Interviewer: A tryptophan sits on a helix of our target, the bacterial ribonuclease VapC, at the site facing a minibinder.

The target is: MYLLDTNIVSELRRPRPHGAVLAWLESVPDQDLHLAAVTLAEIQAGIEITREQDTAKAAEIESWLDQVAVTYNILDTDGSVFRAWARLMHRQQDHLIEDALIAATAQVHDLTVVTRNIADFERFDVRIFNPFAPR

The starting binder is: MSLEPTKPSEEDEELARELARKLAREYPRLARFLIRFLLRGVRRSGDDVYFEFVAPNGETIVIGRSPSGNLYVFGEPTPELLRELYEILKRR

In silico complex, binder last:
């Protein structure tokens, strides 16, 4: 069972999404694909930046995020996840807060983190899979 | 508000959310496939509603919805896109 990092979801919006990522996503049953709640927050933060410059574009991306939120299995950040997060964040730098929330969500739900950036998650005790890997 | 007409963009947003929920419930593989697209417009013709989805590369899929809620594919997708749709519809 899998937890998608924000960059995997964003890849789907590229003009030519990476073929290996598309093939992998198609091979996974729908019930096995999850997003952490913090991924929605990261995307929403980007929408707010866009809204300062282009309100019509921000609305388009927000409609797309609404689709994402009902299409994938969204895992809320509850007390169990926050306790796991606090353990992971012990003596870590603040720029790791979001990645640690994803890792904590994966630990609590026994999920594999799917990401392009293995290094971002190597410090956390979680399984990692990179669908961009050479094949 | 029953006294003020719904603005087209507000009504279109609610129709799009209704479609997204129906797809996620009834056609989860198609729902995931359509994440590659942006909804560019909602149109009405007769009693049917049409949802135009456009990929960043310009490819288009139109999903029609009948008054009974039946969904159908409309328009002329590329051969590659048709193959993907066929595989999605063939599998559950």
């Amino acid at each position: 069972m899998y937890l998608l990092d924000t960059n995997i979801v964003s890849e789907l919006r590229r003009p030519r999404p990476h073929g290996a990522v598309l093939a992998w996503l198609e091979s996974v049953p729908d019930q096995d694909l999850h997003l952490a709640a913090v991924t929605l927050a990261e995307i929403q933060a980007g929408i707010e930046i866009t809204r300062e410059q282009d309100t019509a574009k921000a609305a388009e991306i927000e409609s797309w995020l609404d689709q994402v939120a009902v299409t994938y299995n969204i895992l809320d950040t509850d007390g169990s996840v926050f306790r796991a997060w606090a353990r992971l964040m012990h003596r870590q730098q603040d720029h790791l807060i979001e990645d640690a929330l994803i890792a904590a969500t994966a630990q609590v739900h026994d999920l594999t983190v799917v990401t392009r950036n293995i290094a971002d998650f190597e410090r956390f005790d979680v399984r990692i899979f990179n669908p961009f890997a050479p094949r | 508000m029953s006294l003020e007409p719904t603005k087209p963009s507000e009504e279109d947003e609610e129709l799009a959310r209704e479609l997204a929920r129906k797809l996620a419930r009834e056609y989860p593989r198609l729902a995931r496939f359509l994440i590659r697209f942006l909804l560019r417009g909602v149109r009405r013709s007769g009693d049917d509603v049409y949802f135009e989805f456009v990929a960043p590369n310009g490819e288009t899929i139109v999903i029609g919805r009948s008054p009974s809620g039946n969904l159908y594919v409309f328009g002329e997708p590329t051969p590659e896109l048709l193959r993907e749709l066929y595989e999605i519809l063939k599998r559950r």

Designer: Every structure and binding effect here comes from computation, not measurement.

Interviewer: Swaps always name binder residues. Take Arg32→Glu. This helical arginine salt-bridges target Asp30, hydrogen-bonds the Leu25 and Val28 backbone, and rests against Leu33, Thr71 and Tyr72. Is the mutant a predicted improvement?

Designer: No, a large step backward, with no reliable docking. Glutamate probably repels Asp30, and it cannot donate those hydrogen bonds.

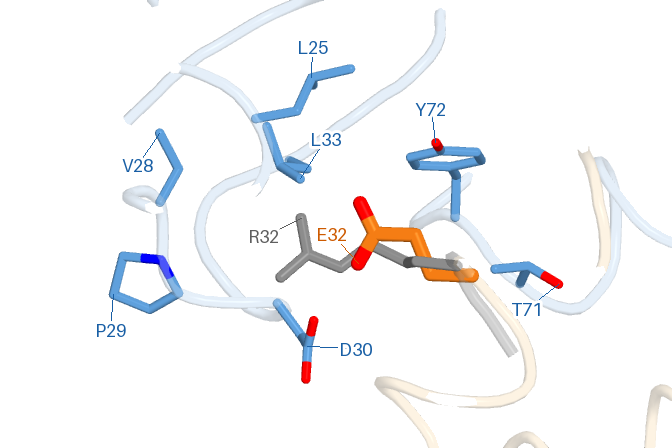
Arg32→Glu overlaid on the earlier pose near Leu25, Val28 and Asp30, with the old side chain gray, the new orange and target residues blue. Each close-up shows one of several predicted models, with close polar atoms joined by dashes; a bond that most other predictions lack is treated as absent in the text.

Interviewer: In Arg17→Asn/Glu84→Arg, Arg17 grazes target Asp66 and Glu84 has no lasting contact. Is predicted binding preserved?

Designer: No, it's reduced, and the pose is uncertain. Losing a positive charge near Asp66 may matter, but either swap could be responsible.

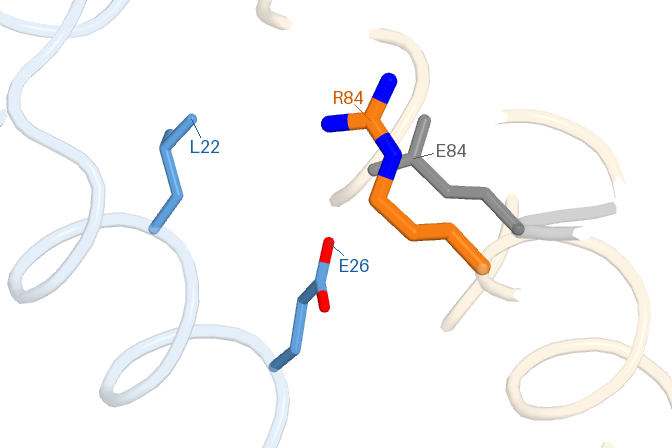
Glu84→Arg with target Leu22 and Glu26.

Interviewer: Arg21→Ala/Arg32→Tyr replaces an arginine brushing target Val70 and the one bridging to Asp30. Is modelled binding impaired?

Designer: Yes, severely, leaving no dependable pose. I suspect position 32, since tyrosine cannot form the salt bridge.

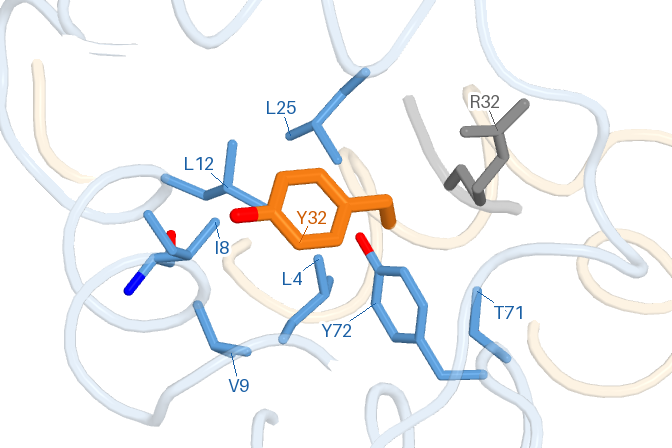
Arg32→Tyr overlaid on the earlier pose near target Leu12, Leu25 and Tyr72.

Interviewer: Arg29 hydrogen-bonds the target's Glu26 backbone, close to Arg32's network. Is Arg29→Asn/Arg32→Ser expected to beat the working design?

Designer: No, it's far behind, with no settled placement. Both replacements may be too short to reach the backbone oxygens.

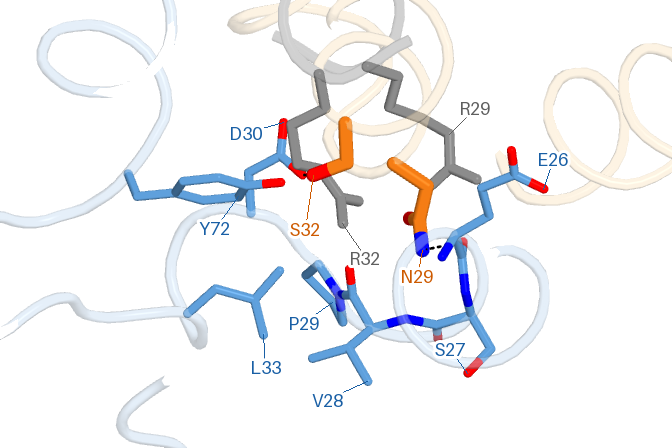
Arg29→Asn/Arg32→Ser with target Glu26, Val28 and Asp30.

Interviewer: Does computed binding survive Arg17→Pro/Glu84→Pro, again at the light Asp66 contact and the unengaged glutamate?

Designer: No, it drops sharply, and the docking is unreliable. Both positions lie in binder helices, which proline tends to disrupt.

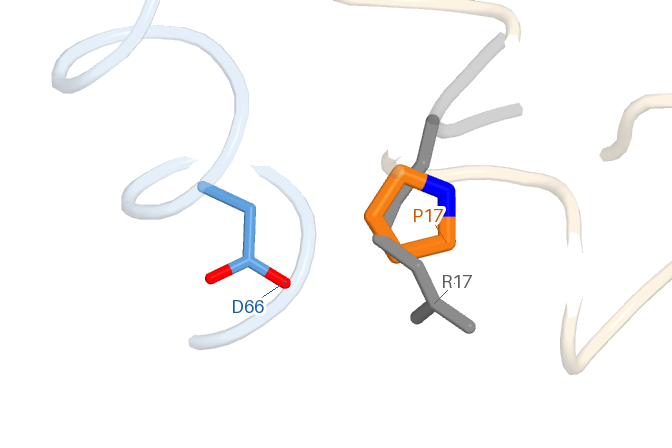
Arg17→Pro with target Asp66.

Interviewer: Arg17→Glu/Arg32→Tyr removes the arginines facing target Asp66 and Asp30. Is that predicted to impair binding?

Designer: Yes, badly. No convincing pose emerges, perhaps because both aspartates lose a nearby positive charge.

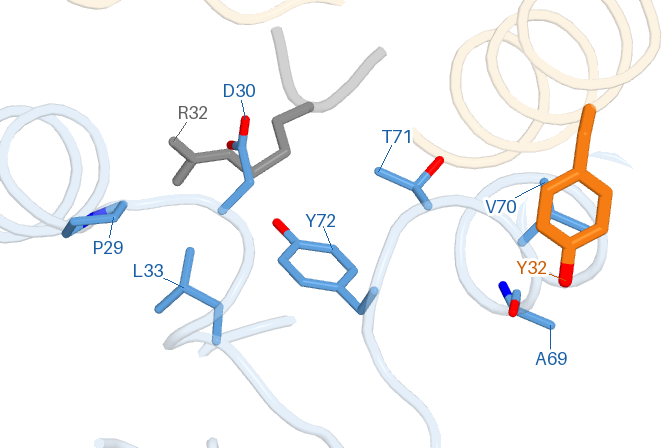
Arg32→Tyr overlaid on the earlier pose near target Asp30, Thr71 and Tyr72.

Interviewer: And Arg17→Glu alone, where the arginine only skims Asp66? A predicted improvement?

Designer: No, a large setback, again without a trustworthy pose. Even a faint contact can matter: glutamate presumably repels Asp66. The starting binder remains the working design.

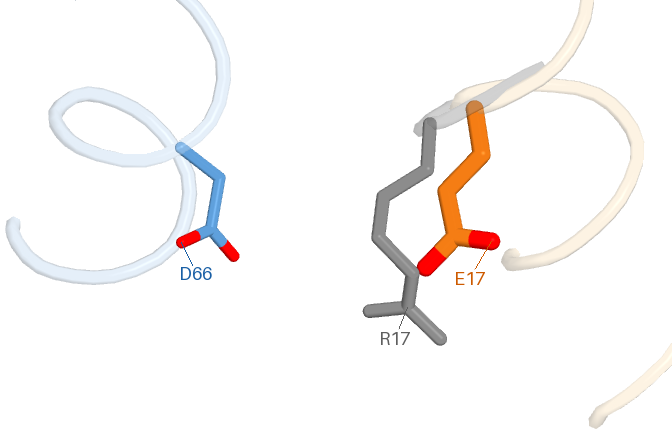
Arg17→Glu with target Asp66.

Interviewer: Next is Ile35→Leu. This helical isoleucine nestles among target Leu12, Trp64, Gln67, Val68 and Thr71, with a backbone hydrogen bond to Trp64. Is modelled binding preserved?

Designer: Preserved and greatly improved, so this becomes the working design. Leucine keeps the hydrogen bond and trades packing against Trp64 for Tyr72. Branching farther from the backbone probably suits both this largely hydrophobic pocket and the binder's helix.

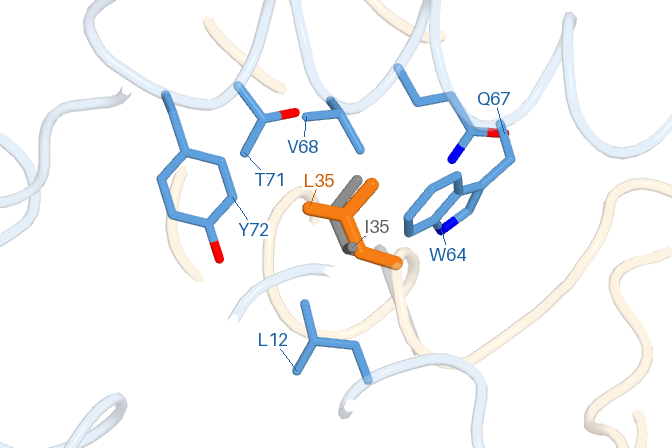
Ile35→Leu with target Leu12, Trp64, Val68 and Tyr72.

Interviewer: In Glu13→Tyr/Leu39→Ile, helical Glu13 has no regular partner, while Leu39, on a strand, brushes target Glu60, Ser63 and Gln67. Is computed binding impaired?

Designer: Not at all; it's enhanced, and both swaps carry forward. Tyr13 lies against target Ala59 and Ser63, Ile39 keeps the faint contacts, and Arg32 replaces binder Pro28 in packing against Asp30. The ring may add useful surface and isoleucine suits strands, but their effects aren't separated.

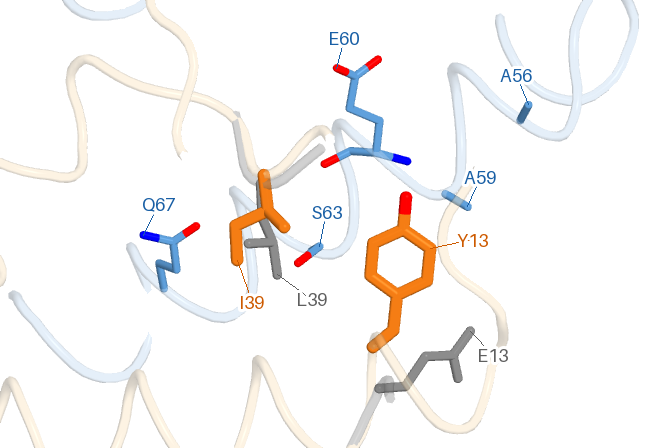
Glu13→Tyr/Leu39→Ile with target Ala59, Glu60 and Ser63.

Interviewer: Leu35→His/Phe53→Met changes the pocket leucine and a strand residue grazing target Gln67. Is it a predicted improvement?

Designer: No, a big step back. Histidine hydrogen-bonds Thr71 and the Gln67 backbone but loses Leu12, while methionine still grazes Gln67. Polar bonds seemingly don't repay the lost hydrophobic packing, though methionine may contribute.

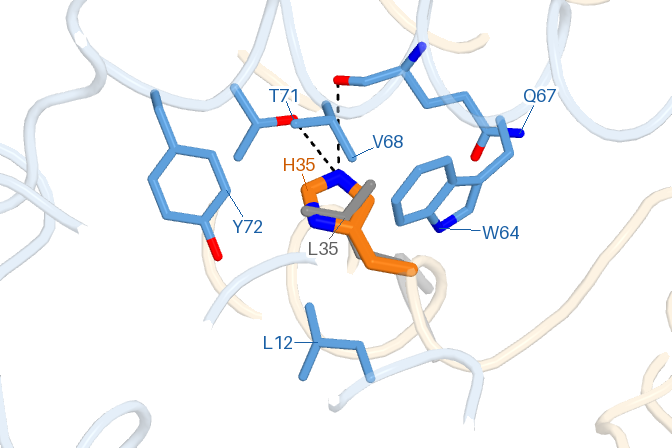
Leu35→His with target Leu12, Gln67 and Thr71.

Interviewer: Lys7, in a loop, just reaches target Ala56, and Leu35 fills the pocket. Does Lys7→Arg/Leu35→Gln preserve expected binding?

Designer: No, it's much reduced. Arg7 settles against Ala56 and Gln35 hydrogen-bonds Thr71 and Tyr72, but packing on Leu12 and Gln67 disappears. Burying a polar group is the likelier problem.

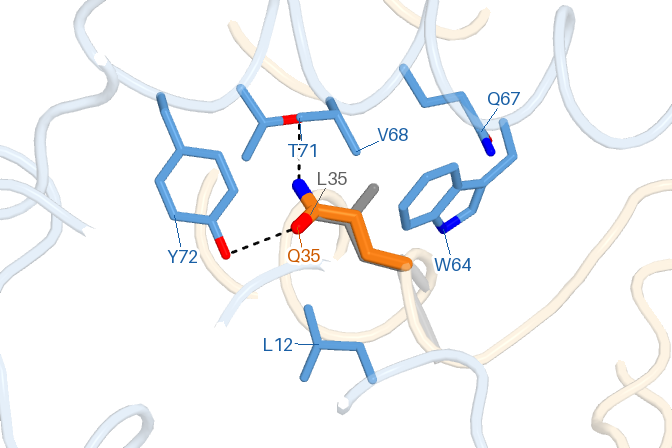
Leu35→Gln with target Leu12, Thr71 and Tyr72.

Interviewer: Leu35→Ala/Pro56→Gln alters the pocket residue and a loop proline resting on target Arg14 and Pro15. Is predicted binding impaired?

Designer: Yes, heavily. Gln56 keeps those contacts and hydrogen-bonds the target's Arg13 backbone, but Ala35 retains only its backbone bond, and Arg29 releases Glu26. The emptied pocket probably dominates.

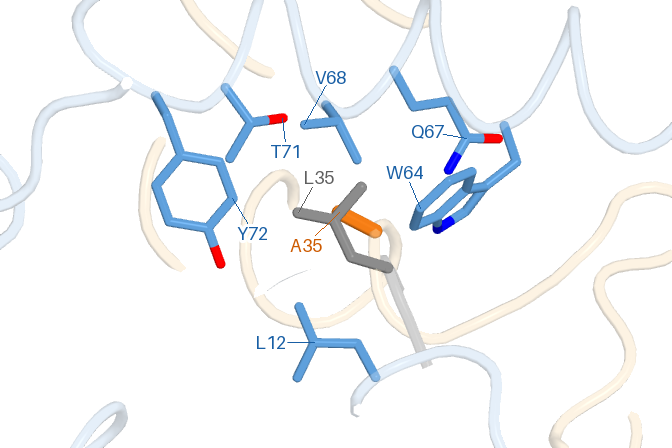
Leu35→Ala with target Leu12, Trp64 and Val68.

Interviewer: The binder's own Tyr72, on a strand, makes no persistent target contact. Is Tyr72→Glu expected to be better?

Designer: No, roughly equal, and it isn't kept. Glutamate makes none either, which probably explains the indifference.

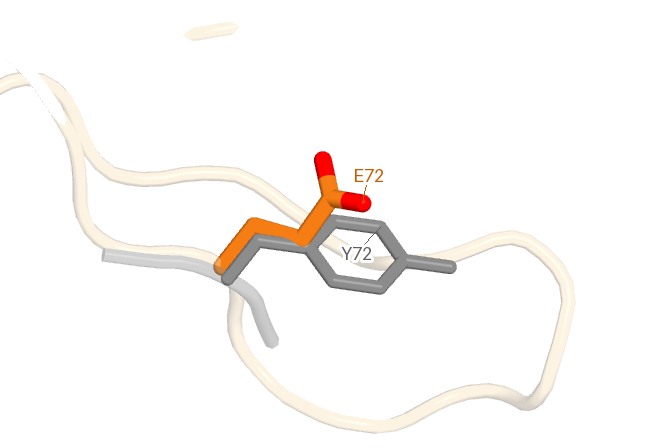
Binder Tyr72→Glu, with no target residue close enough to draw.

Interviewer: In the working design, Glu84 sits near the like-charged target Glu26. Is modelled binding preserved with Glu84→Arg alone?

Designer: Yes, essentially unchanged, so Glu84 stays. Arg84 salt-bridges Glu26, and binder Arg91 hydrogen-bonds its backbone; the contacts don't explain why nothing is gained. This hints that Arg17→Asn caused the earlier paired loss, though the background differs.

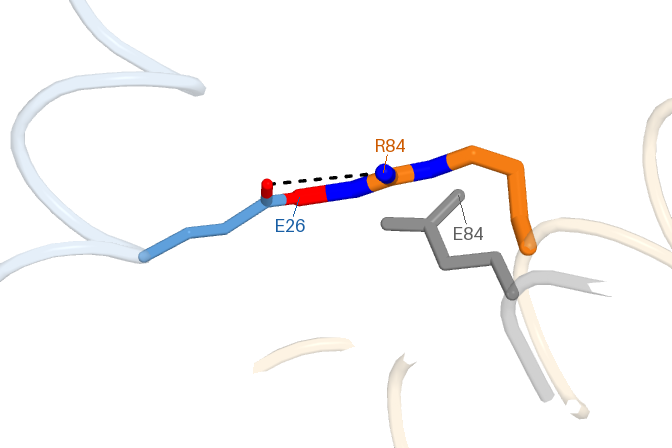
Glu84→Arg with target Glu26.

Interviewer: Arg21→Ser shortens the helical residue brushing target Val70. Is computed binding impaired?

Designer: No, it's about level, and the swap isn't adopted. Serine still brushes Val70, so arginine seems dispensable here.

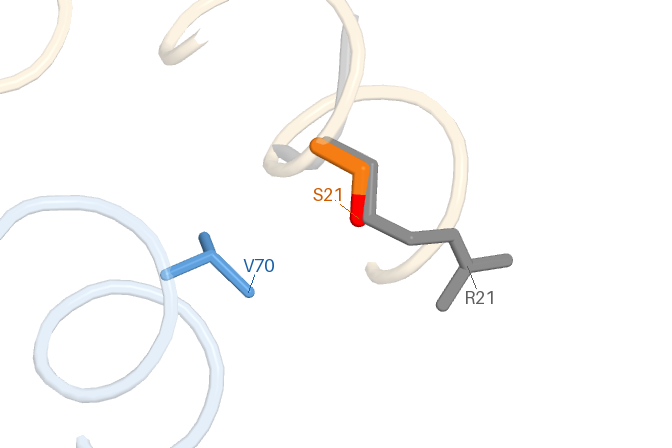
Arg21→Ser with target Val70.

Interviewer: In Arg29→Lys/Ala31→Pro, Arg29 bonds to the target's Glu26 backbone and Ala31 lightly meets Thr71. A predicted improvement?

Designer: No, far worse, with no credible pose. Proline may distort the helix carrying Arg32 and Leu35, although lysine could share the blame.

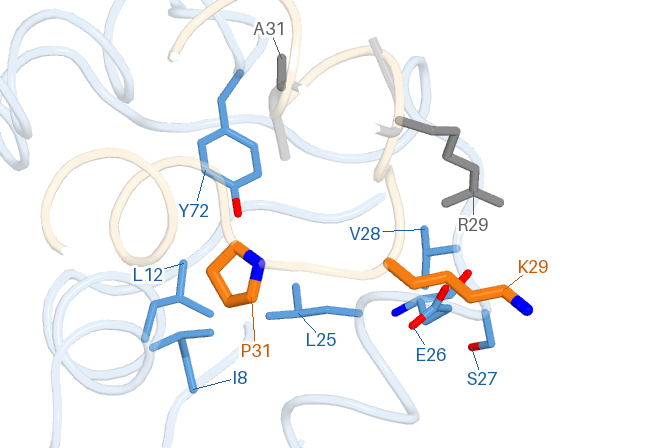
Arg29→Lys/Ala31→Pro overlaid on the earlier pose near target Leu25, Glu26 and Tyr72.

Interviewer: In Phe53→Tyr/Pro77→Asn, Phe53 grazes target Gln67 and loop residue Pro77 has no stable contact. Is predicted binding preserved?

Designer: Preserved and improved, so both are kept. Tyr53 still only grazes Gln67, Asn77 finds no partner, and binder Leu38 loses target Arg13, as in several other mutants. The contacts don't explain the gain or assign it to either swap.

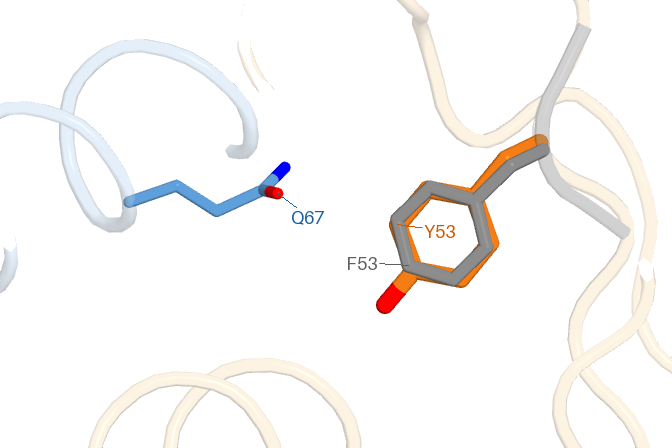
Phe53→Tyr with target Gln67.

Interviewer: Which design comes out best?

Designer: That one, carrying Glu13→Tyr/Ile35→Leu/Leu39→Ile/Phe53→Tyr/Pro77→Asn. It has a confident modelled interface and is predicted to bind far better than the start.

Its sequence is: MSLEPTKPSEEDYELARELARKLAREYPRLARFLLRFLIRGVRRSGDDVYFEYVAPNGETIVIGRSPSGNLYVFGENTPELLRELYEILKRR

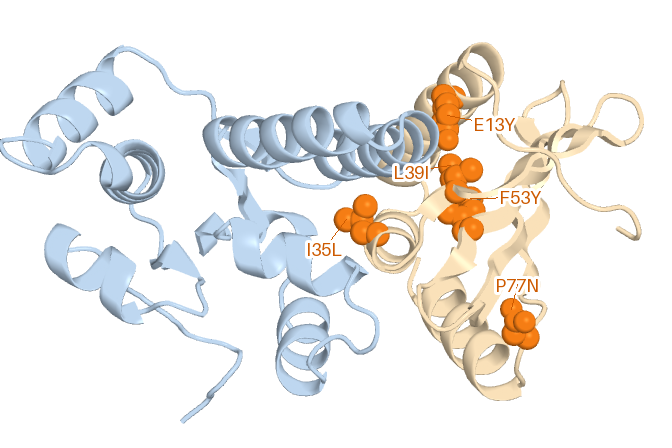
The final complex, with the target pale blue, the binder pale orange and side chains differing from the start as orange spheres.

Interviewer: What does this target want from a binder?

Designer: The predictions favor leucine at binder position 35, filling the pocket of target Leu12, Val68 and Tyr72, with binder Leu38 against Trp64. Around that core, they favor arginine at 32, for Asp30 and the nearby backbone, and at 17, which ends up salt-bridging Asp66. Arg29 and Arg91 with target Glu26, and Arg40 with Glu60, add polar contacts whose separate worth is untested. Tyrosines at 13 and 53 belong to favorable pairs, while binder positions 21, 72 and 84 tolerate the single swaps tried.

The predictions argue against glutamate facing either aspartate and, less directly because those swaps come in pairs, against polar or tiny side chains at 35 and prolines within the binder's helices.